Client: How can an antibody grip a patch of loops and strands where greasy, polar and charged side chains sit close together? My target is the tail fiber assembly protein of Yersinia enterocolitica.

Its sequence is: MKYNFAVTAAVLDKHQLASQAGWITLYHYDVETLEYASAGMEYLPLGVGLPANSVVDAPIFQPKTGMALVRNLAANQWIAVEDHRHKTVYDIETKNESIIFALGPIPKNKTLIQPIHE

The starting Fv is: VH: QITLKESGPTLVKPTQTLTLTCTVSGFSLTDYNVNWIRQPPGKALEWLGVILNDGDTKYNAAFMSRLTITKDNSKNQVVLTMNNMDPVDTATYYCARLSVDPFEGLDAYWGQGTLVTVSS VL: DIQMTQSPSSLSASVGDRVTITCKASQDVFFFLAWYQQKPGKAPKLLIYDATKRATGVPDRFSGSGYGTDFTFTISSLQPEDIATYFCQQYLELPLTFGQGTKLEIK

This is the structural model for those sequences.
């Protein structure tokens, strides 16, 4: 055909390689935190696999307040995890304060309750 | 009540094929993945592979050439087949439901295990 | 593959003692780290998941800490029924990998 006006959807085989070239919606996660980053449509050439840190399954829920959405690679799914980032915490033994920068539960040796100084 | 139970031969000769059956209860194989994991005597657990709820499989590369996992959803059975057994394959074999719930975290249900000895 | 290295390989302690076991991952596993208890002849029992959370029904004396590559499992006051082998497991990616275990004995 001299001109092709069709928009074709990509089809993936069981190895997640394009068996039919075309457009596909992909969901990306951050390589450093595994947190949901973005969604977008991308063109996959025939025989090409998915871009790094991308998956084809959409998240099926919004995380509740205080939670973040992350990718677990072994389970191959989106999960909700505790998000305490930017909270001030205090070491239970030393009383020193610090700021949480990682996703997940508050460390056991830390508390949100500011200790009373002597 | 969620249970998994391994069954099959406990003695296998070298070069023979091992077939183990995991019978599950309290959940559907169409909803959950089932893993096979083994533990050689006195050594660490080794993950062999998983059969997914949709029937796809993932295998540990170290065993991939001689390992097959299949299932029959209507019989609640997951079957491990391992070819060309060697004395180093002597281990306790477990089937396990290891799932990550989006809200509850990791759930782990293990079978009781079955010891398979490979000797002439 | 992500290698999990535990220490010590065995440990002997008295009832009431604080016991600490460590687990080191060869690559970042974030908080996707579990601790199991395995008694002789029994299947593993999940104690800790997400590095720090106790599984349902697990006593308060069991705890976990760590993030990334270095993890610690603690029994705050050892009880007679805690005789077992303890091991860590990463579940960030396949293949799932396990520490070699720590055999805990009570004097």
């Amino acid at each position: 055909m001299k001109y092709n006006f069709a928009v074709t959807a990509a089809v993936l085989d069981k190895h997640q390689l394009a068996s039919q070239a075309g457009w596909i919606t992909l969901y990306h996660y951050d390589v450093e935190t595994l947190e949901y980053a973005s969604a977008g449509m991308e063109y996959l050439p025939l025989g090409v696999g998915l871009p790094a840190n991308s998956v084809v399954d959409a998240p099926i829920f919004q995380p509740k307040t205080g939670m973040a959405l992350v990718r677990n690679l072994a389970a191959n799914q989106w999960i909700a995890v505790e998000d305490h980032r930017h909270k001030t915490v205090y070491d239970i033994e030393t009383k020193n304060e610090s700021i949480i920068f990682a996703l997940g539960p508050i460390p056991k040796n830390k508390t949100l309750i500011q200790p009373i100084h002597e | 009540q969620i249970t998994l139970k391994e069954s099959g031969p406990t003695l296998v000769k070298p070069t023979q094929t091992l077939t183990l059956t995991c019978t599950v209860s309290g959940f559907s194989l169409t909803d959950y993945n089932v893993n096979w994991i083994r533990q050689p005597p006195g050594k660490a657990l080794e993950w062999l592979g998983v059969i997914l709820n949709d029937g796809d499989t993932k295998y540990n590369a170290a065993f991939m050439s001689r390992l097959t996992i299949t299932k029959d959803n209507s019989k609640n059975q997951v079957v491990l087949t391992m070819n060309n057994m060697d004395p180093v394959d002597t281990a306790t074999y477990y089937c396990a439901r290891l799932s990550v719930d989006p809200f509850e975290g990791l759930d782990a249900y293990w079978g009781q295990g079955t010891l398979v000895t490979v000797s002439s | 593959d992500i290698q999990m290295t535990q220490s010590p390989s065995s440990l002997s302690a008295s009832v009431g003692d604080r016991v600490t076991i460590t687990c080191k991952a060869s690559q970042d596993v974030f908080f996707f780290l579990a601790w199991y208890q395995q008694k002789p002849g029994k299947a593993p029992k999940l104690l800790i998941y997400d590095a720090t959370k106790r599984a349902t029904g697990v006593p308060d004396r069991f705890s976990g800490s760590g993030y990334g590559t270095d993890f610690t499992f603690t029994i705050s006051s050892l009880q007679p029924e805690d005789i077992a082998t303890y091991f860590c497991q990463q579940y960030l990616e396949l293949p799932l990998t396990f520490g070699q275990g720590t055999k805990l004995e009570i004097k």

Consultant: It has to cover nonpolar surface while supplying partners for the polar groups it buries. The structures and binding changes described here are computed, not measured. Numbering is sequential along each chain and follows no antibody scheme. Each candidate is compared with the parent sequence, meaning the best design so far.

Client: What does heavy-chain L52→W with light-chain Y91→L + E93→K + L94→N do?

Consultant: It is predicted to boost binding and becomes the parent sequence. Heavy-chain L52 has no steady contact, whereas tryptophan hydrogen-bonds to the target's A74 backbone and rests against N76. Light-chain N94 keeps leucine's packing on target A74 and also bonds to its backbone, while light-chain K93 settles against target L73. Heavy-chain N33 gains a bond to the target's A75 backbone.

In exchange, backbone bonds to target N72, L73 and A80 disappear. Alanine's side chain cannot hydrogen-bond, so reaching its backbone plausibly helps, but no mutation can be credited alone.

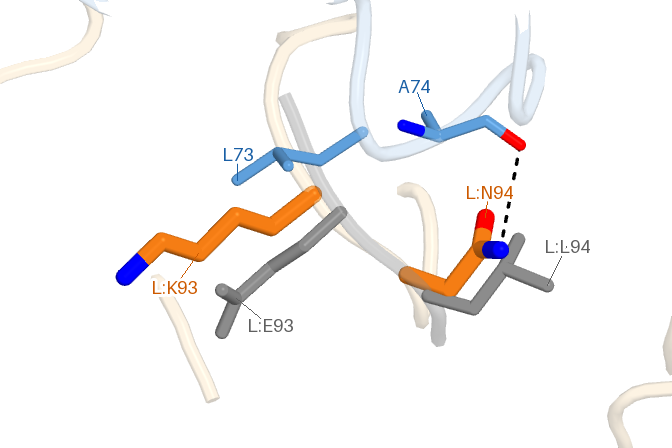
Light-chain L94→N + E93→K beside target L73 and A74, with old side chains gray, new ones orange and target residues blue. The close-ups each come from a single predicted structure, whose polar contacts are dashed; the text goes by what most predictions agree on, which may be fewer bonds.

Client: And light-chain F31→S + F32→M + L92→V?

Consultant: This candidate is predicted to bind far more weakly, with no reliable placement on the target. In the parent sequence, light-chain F31 covers target V81, L103, G104 and P105, and light-chain F32 covers target I79. Removing both rings probably sacrifices nonpolar packing, though the valine may contribute.

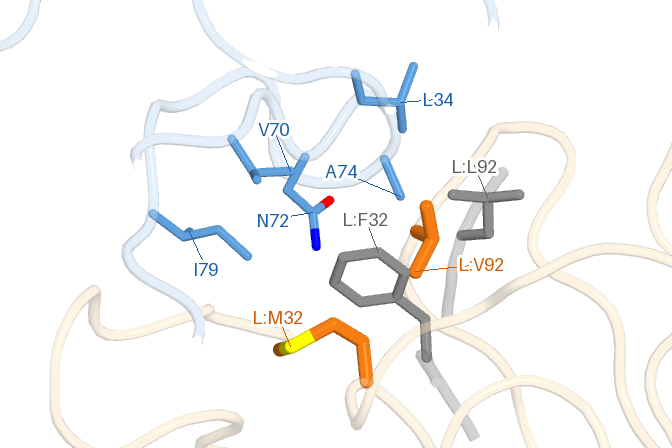
Light-chain L92→V + F32→M with target L34, V70, N72, A74 and I79.

Client: What about heavy-chain S99→F with light-chain F31→Y + L91→I?

Consultant: Predicted binding is greatly diminished, and the bound arrangement is uncertain. Heavy-chain S99 and light-chain L91 have little contact to lose. The tyrosine's hydroxyl may suit the target's nonpolar V81 patch poorly, or the other mutations may distort the antibody's loops.

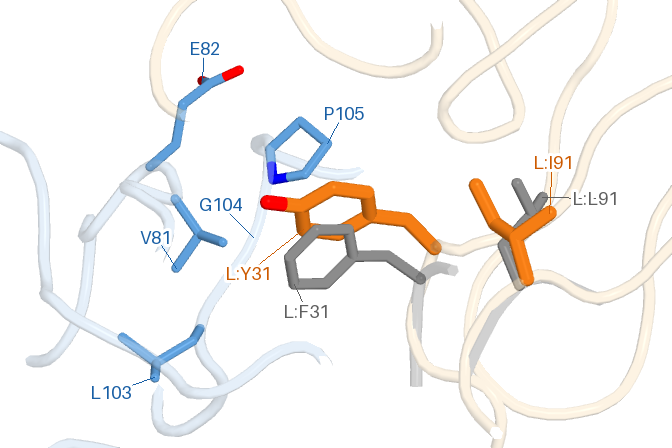
Light-chain F31→Y + L91→I with target V81, E82, L103, G104 and P105.

Client: How does heavy-chain N33→G + D54→F with light-chain L91→S fare?

Consultant: It is predicted to bind much more weakly, and no dependable complex emerges. Glycine removes the heavy-chain amide that bonds to the target's A75 backbone. That is a plausible cost, although the other positions could matter despite their scant contact.

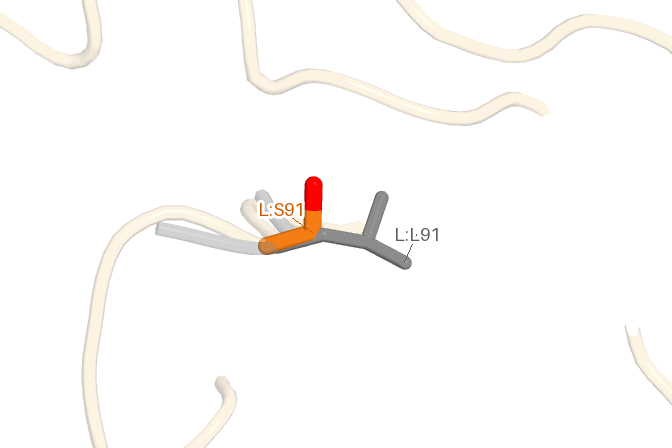
Light-chain L91→S, with no target residue close enough to draw.

Client: Take heavy-chain D54→P with light-chain L92→P + L96→F.

Consultant: These are predicted to diminish binding sharply, leaving the geometry unresolved. Light-chain L92 bonds backbone to backbone with target A74, which light-chain L96 only grazes. Proline lacks a backbone NH and restricts loop shape, so it may disrupt that pairing.

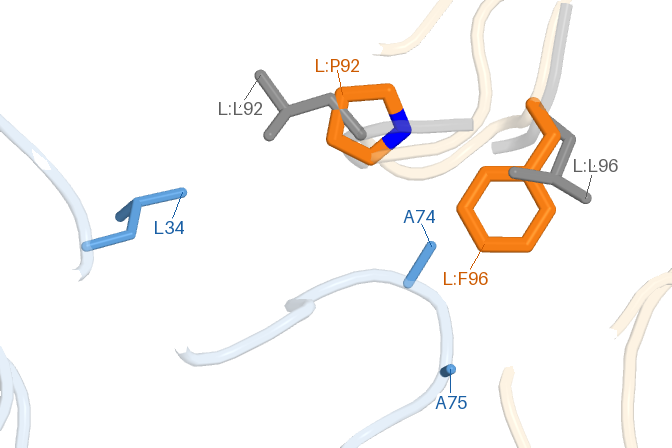
Light-chain L92→P + L96→F laid onto the parent sequence's pose, with target L34, A74 and A75.

Client: And heavy-chain W52→L + P102→E with light-chain T52→K + N94→V?

Consultant: Much weaker binding is predicted, without a trustworthy structure. Leucine and valine cannot make the side-chain bonds that heavy-chain W52 and light-chain N94 offer target A74. The new lysine might also be repelled by target K108.

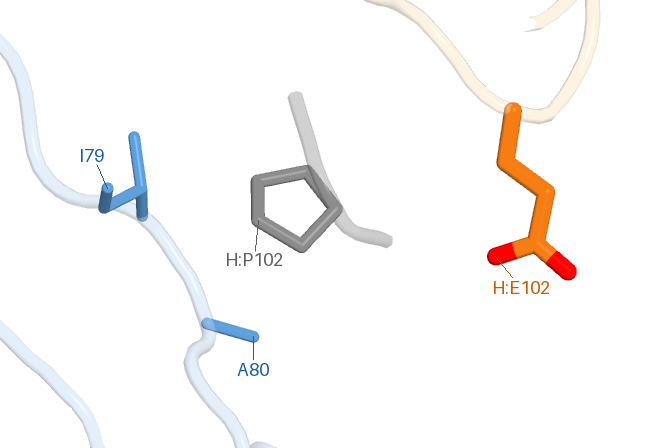
Heavy-chain P102→E laid onto the parent sequence's pose, with target I79 and A80.

Client: What does light-chain K53→Y do alone?

Consultant: The candidate is predicted to bind more tightly and is carried forward. Lysine forms a salt bridge with target E82 and touches P105. Tyrosine hydrogen-bonds to that glutamate and lies against both residues. Exposed salt bridges often yield little because water competes, so a ring combining packing with a polar tip may fit better.

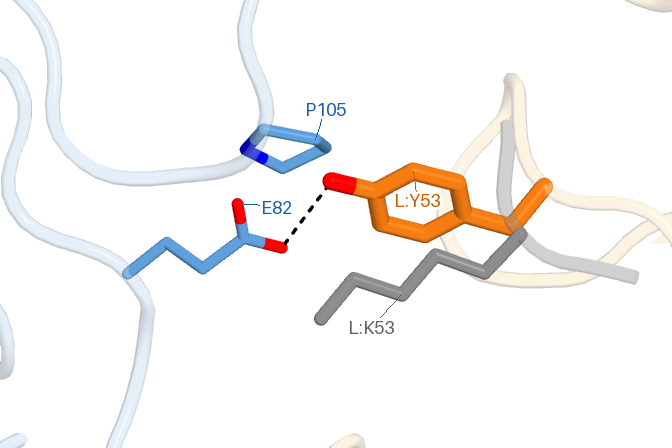
Light-chain K53→Y beside target E82 and P105.

Client: And heavy-chain N53→Y?

Consultant: It is predicted to diminish binding. The asparagine has no steady contact, while tyrosine reaches target Q77, and light-chain F30 gains packing on target T33 and L34. These added contacts do not explain the decline.

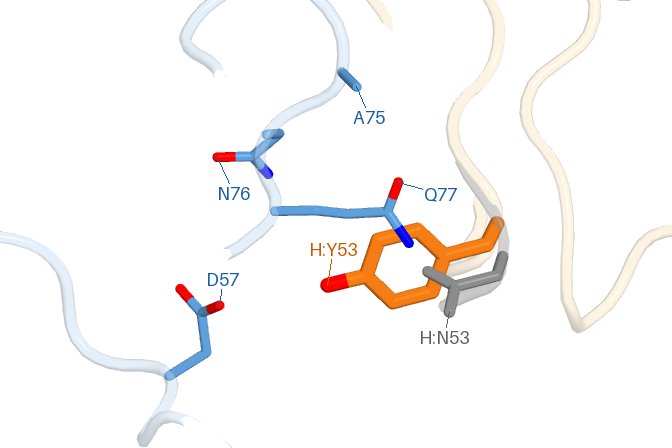
Heavy-chain N53→Y with target D57, A75, N76 and Q77.

Client: What about heavy-chain W52→Q + P102→E with light-chain L92→F?

Consultant: Predicted binding falls steeply, and the new contacts cannot be assigned. Glutamine can donate a hydrogen bond but lacks tryptophan's broad face against target A75 and N76. The new charge near target A80 or the bulkier light-chain residue could also be responsible.

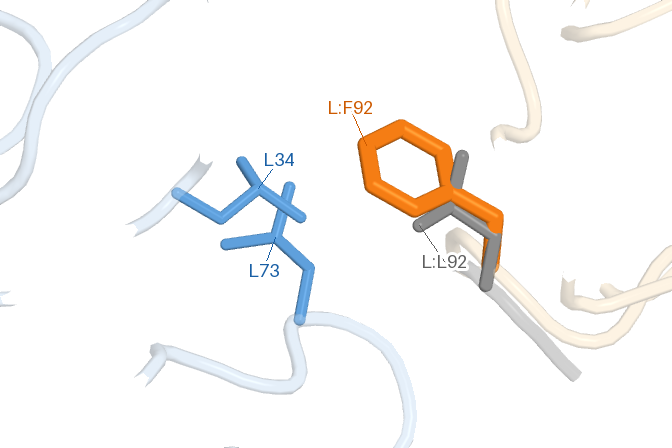
Light-chain L92→F beside target L34 and L73.

Client: How about heavy-chain W52→L with light-chain Y53→K + L91→Y + L92→H?

Consultant: Binding is predicted to be about unchanged, so the parent sequence stays. Heavy-chain bonds to the target's A74 and A75 backbone vanish. On the light chain, K53 regains its salt bridge to target E82 and Y91 its backbone bond to target N72. Light-chain H92 keeps the backbone pairing with target A74 and adds packing on L34 and L73. Gains apparently offset losses.

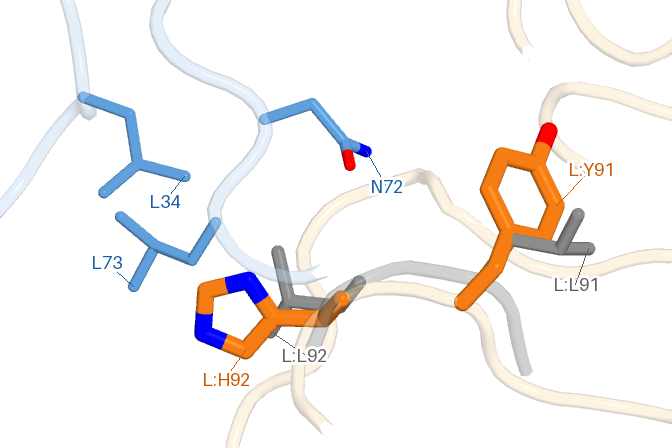
Light-chain L92→H + L91→Y with target L34, N72 and L73.

Client: And light-chain Y53→A + N94→M + L96→W?

Consultant: This is predicted to bind far more weakly, with no clear docking arrangement. Alanine is too short to replace tyrosine against target E82 and P105, and methionine gives up the hydrogen bond to target A74. Tryptophan may crowd that same loop.

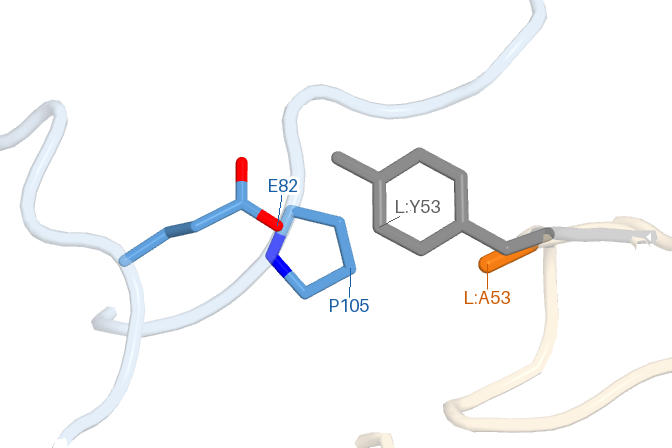
Light-chain Y53→A laid onto the parent sequence's pose, with target E82 and P105.

Client: What does light-chain N94→F do alone?

Consultant: That one mutation is predicted to diminish binding greatly. The ring's placement is uncertain, but it cannot reproduce asparagine's bond to the target's A74 backbone. Leucine packs here in the starting design, so excess bulk may add to the cost.

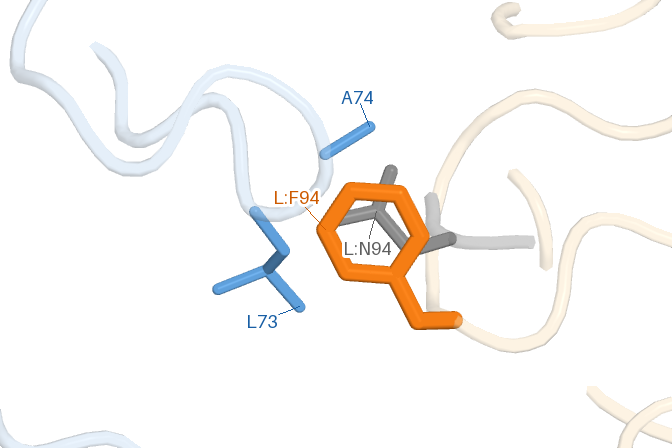
Light-chain N94→F beside target L73 and A74.

Client: And light-chain Y53→I?

Consultant: Far weaker binding is predicted, with no credible pose. Both tyrosine and lysine can touch target P105 while offering E82 a polar partner. Short, branched isoleucine offers no such partner, suggesting that hydrophobicity alone is insufficient.

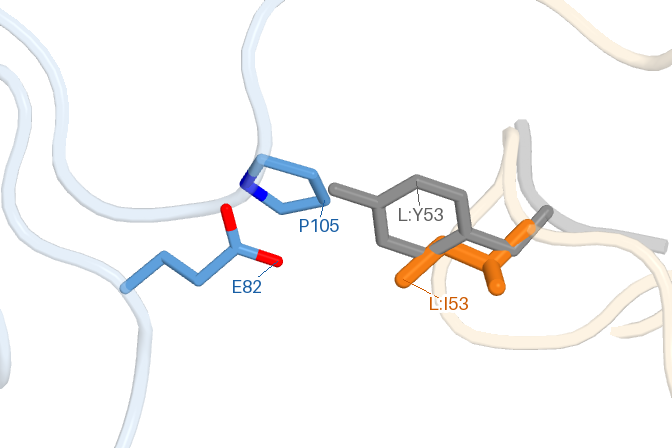
Light-chain Y53→I beside target E82 and P105.

Client: Take heavy-chain N33→D with light-chain F32→P + Y53→H + R54→D.

Consultant: The set is predicted to bind much more weakly, and the complex is poorly defined. Replacing light-chain R54 should relieve repulsion from target K108, but the other mutations alter residues that hold target A75, I79 and E82. Any benefit from the charge reversal is hidden.

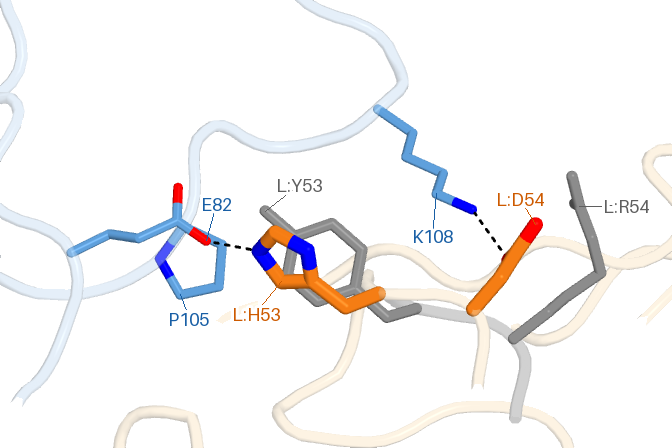
Light-chain Y53→H + R54→D with target E82, P105 and K108.

Client: What about heavy-chain W52→R?

Consultant: It is predicted to diminish binding severely, leaving no convincing placement. Arginine can donate hydrogen bonds, but it is flexible and costly to bury. The target's A74 to N76 stretch seems to prefer tryptophan's flat, neutral ring.

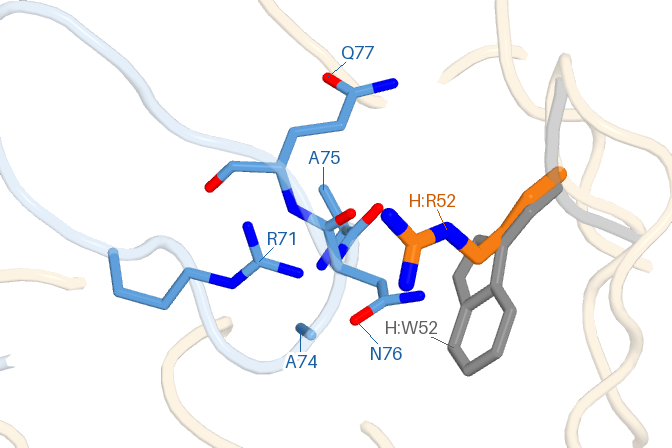
Heavy-chain W52→R laid onto the parent sequence's pose, with target R71, A74, A75, N76 and Q77.

Client: And heavy-chain D56→S + S99→D + L106→F?

Consultant: Together they are predicted to boost binding, giving a new parent sequence. None of these positions steadily touches the target before or after, so contacts do not explain the gain. An effect on loop shape or charge distribution is possible.

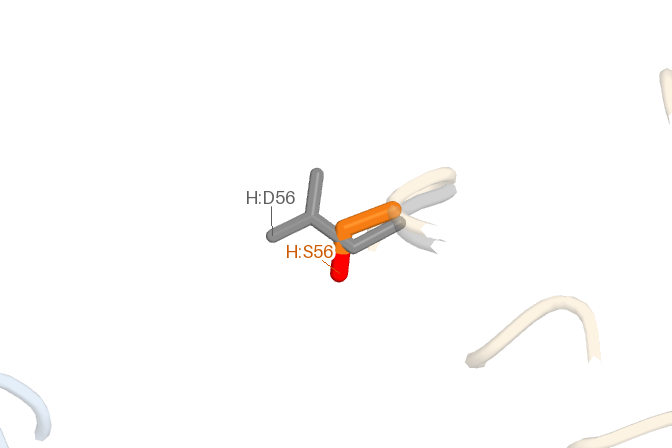
Heavy-chain D56→S, with no target residue close enough to draw.

Client: How does heavy-chain W52→E with light-chain L92→S + N94→L fare?

Consultant: It is predicted to bind far more weakly. Glutamate loses tryptophan's contacts, and leucine touches target A74 without bonding to it. Serine keeps the backbone pairing with target A74 but loses L73. Bonds to target A75 and K108 also go, and new heavy-chain backbone bonds to target Q77 and A80 apparently cannot compensate.

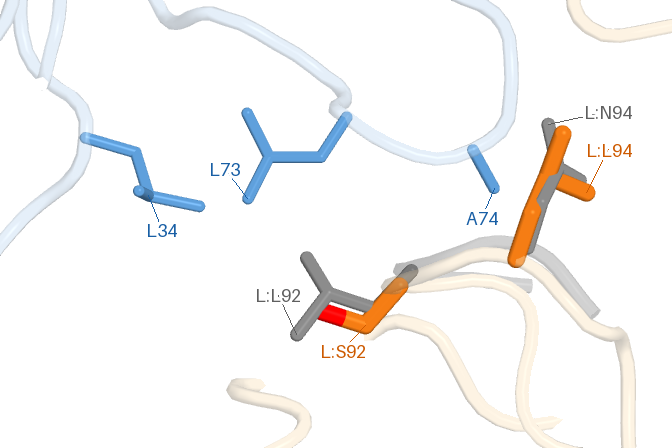
Light-chain L92→S + N94→L with target L34, L73 and A74.

Client: Which design comes out best overall?

Consultant: The one carrying heavy-chain L52→W + D56→S + S99→D + L106→F and light-chain K53→Y + Y91→L + E93→K + L94→N. It is predicted to bind far more tightly than the start, with moderate confidence in the modelled interface.

Its sequence is: VH: QITLKESGPTLVKPTQTLTLTCTVSGFSLTDYNVNWIRQPPGKALEWLGVIWNDGSTKYNAAFMSRLTITKDNSKNQVVLTMNNMDPVDTATYYCARLDVDPFEGFDAYWGQGTLVTVSS VL: DIQMTQSPSSLSASVGDRVTITCKASQDVFFFLAWYQQKPGKAPKLLIYDATYRATGVPDRFSGSGYGTDFTFTISSLQPEDIATYFCQQLLKNPLTFGQGTKLEIK

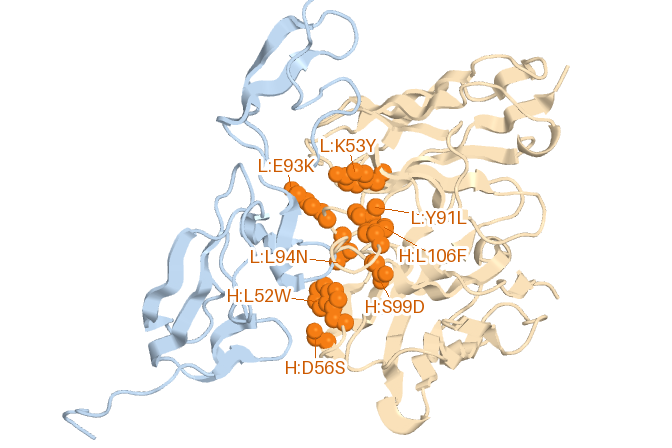
The final complex, with the target pale blue, the binder pale orange and side chains that differ from the start as orange spheres.

Client: So what does this target want from a binder?

Consultant: The predictions favor neutral hydrogen-bond donors facing the target's A74 and A75 backbone: tryptophan at heavy-chain 52, and asparagine at heavy-chain 33 and light-chain 94. The backbone of light-chain 91 and 92 holds target N72 to A74. Light-chain F30, F31 and F32 supply aromatic cover around target L34, V81 and I79, though their individual value is untested. At light-chain 53, a long side chain with a polar tip, preferably tyrosine, suits target E82 and P105.

The clearest things to avoid are arginine at heavy-chain 52, tyrosine at heavy-chain 53, isoleucine at light-chain 53 and phenylalanine at light-chain 94. New prolines in the contact loops are suspect, but appear only alongside other mutations. The favored set is not unique, since the combination containing light-chain H92 and Y91 holds predicted binding level without heavy-chain W52 or light-chain Y53.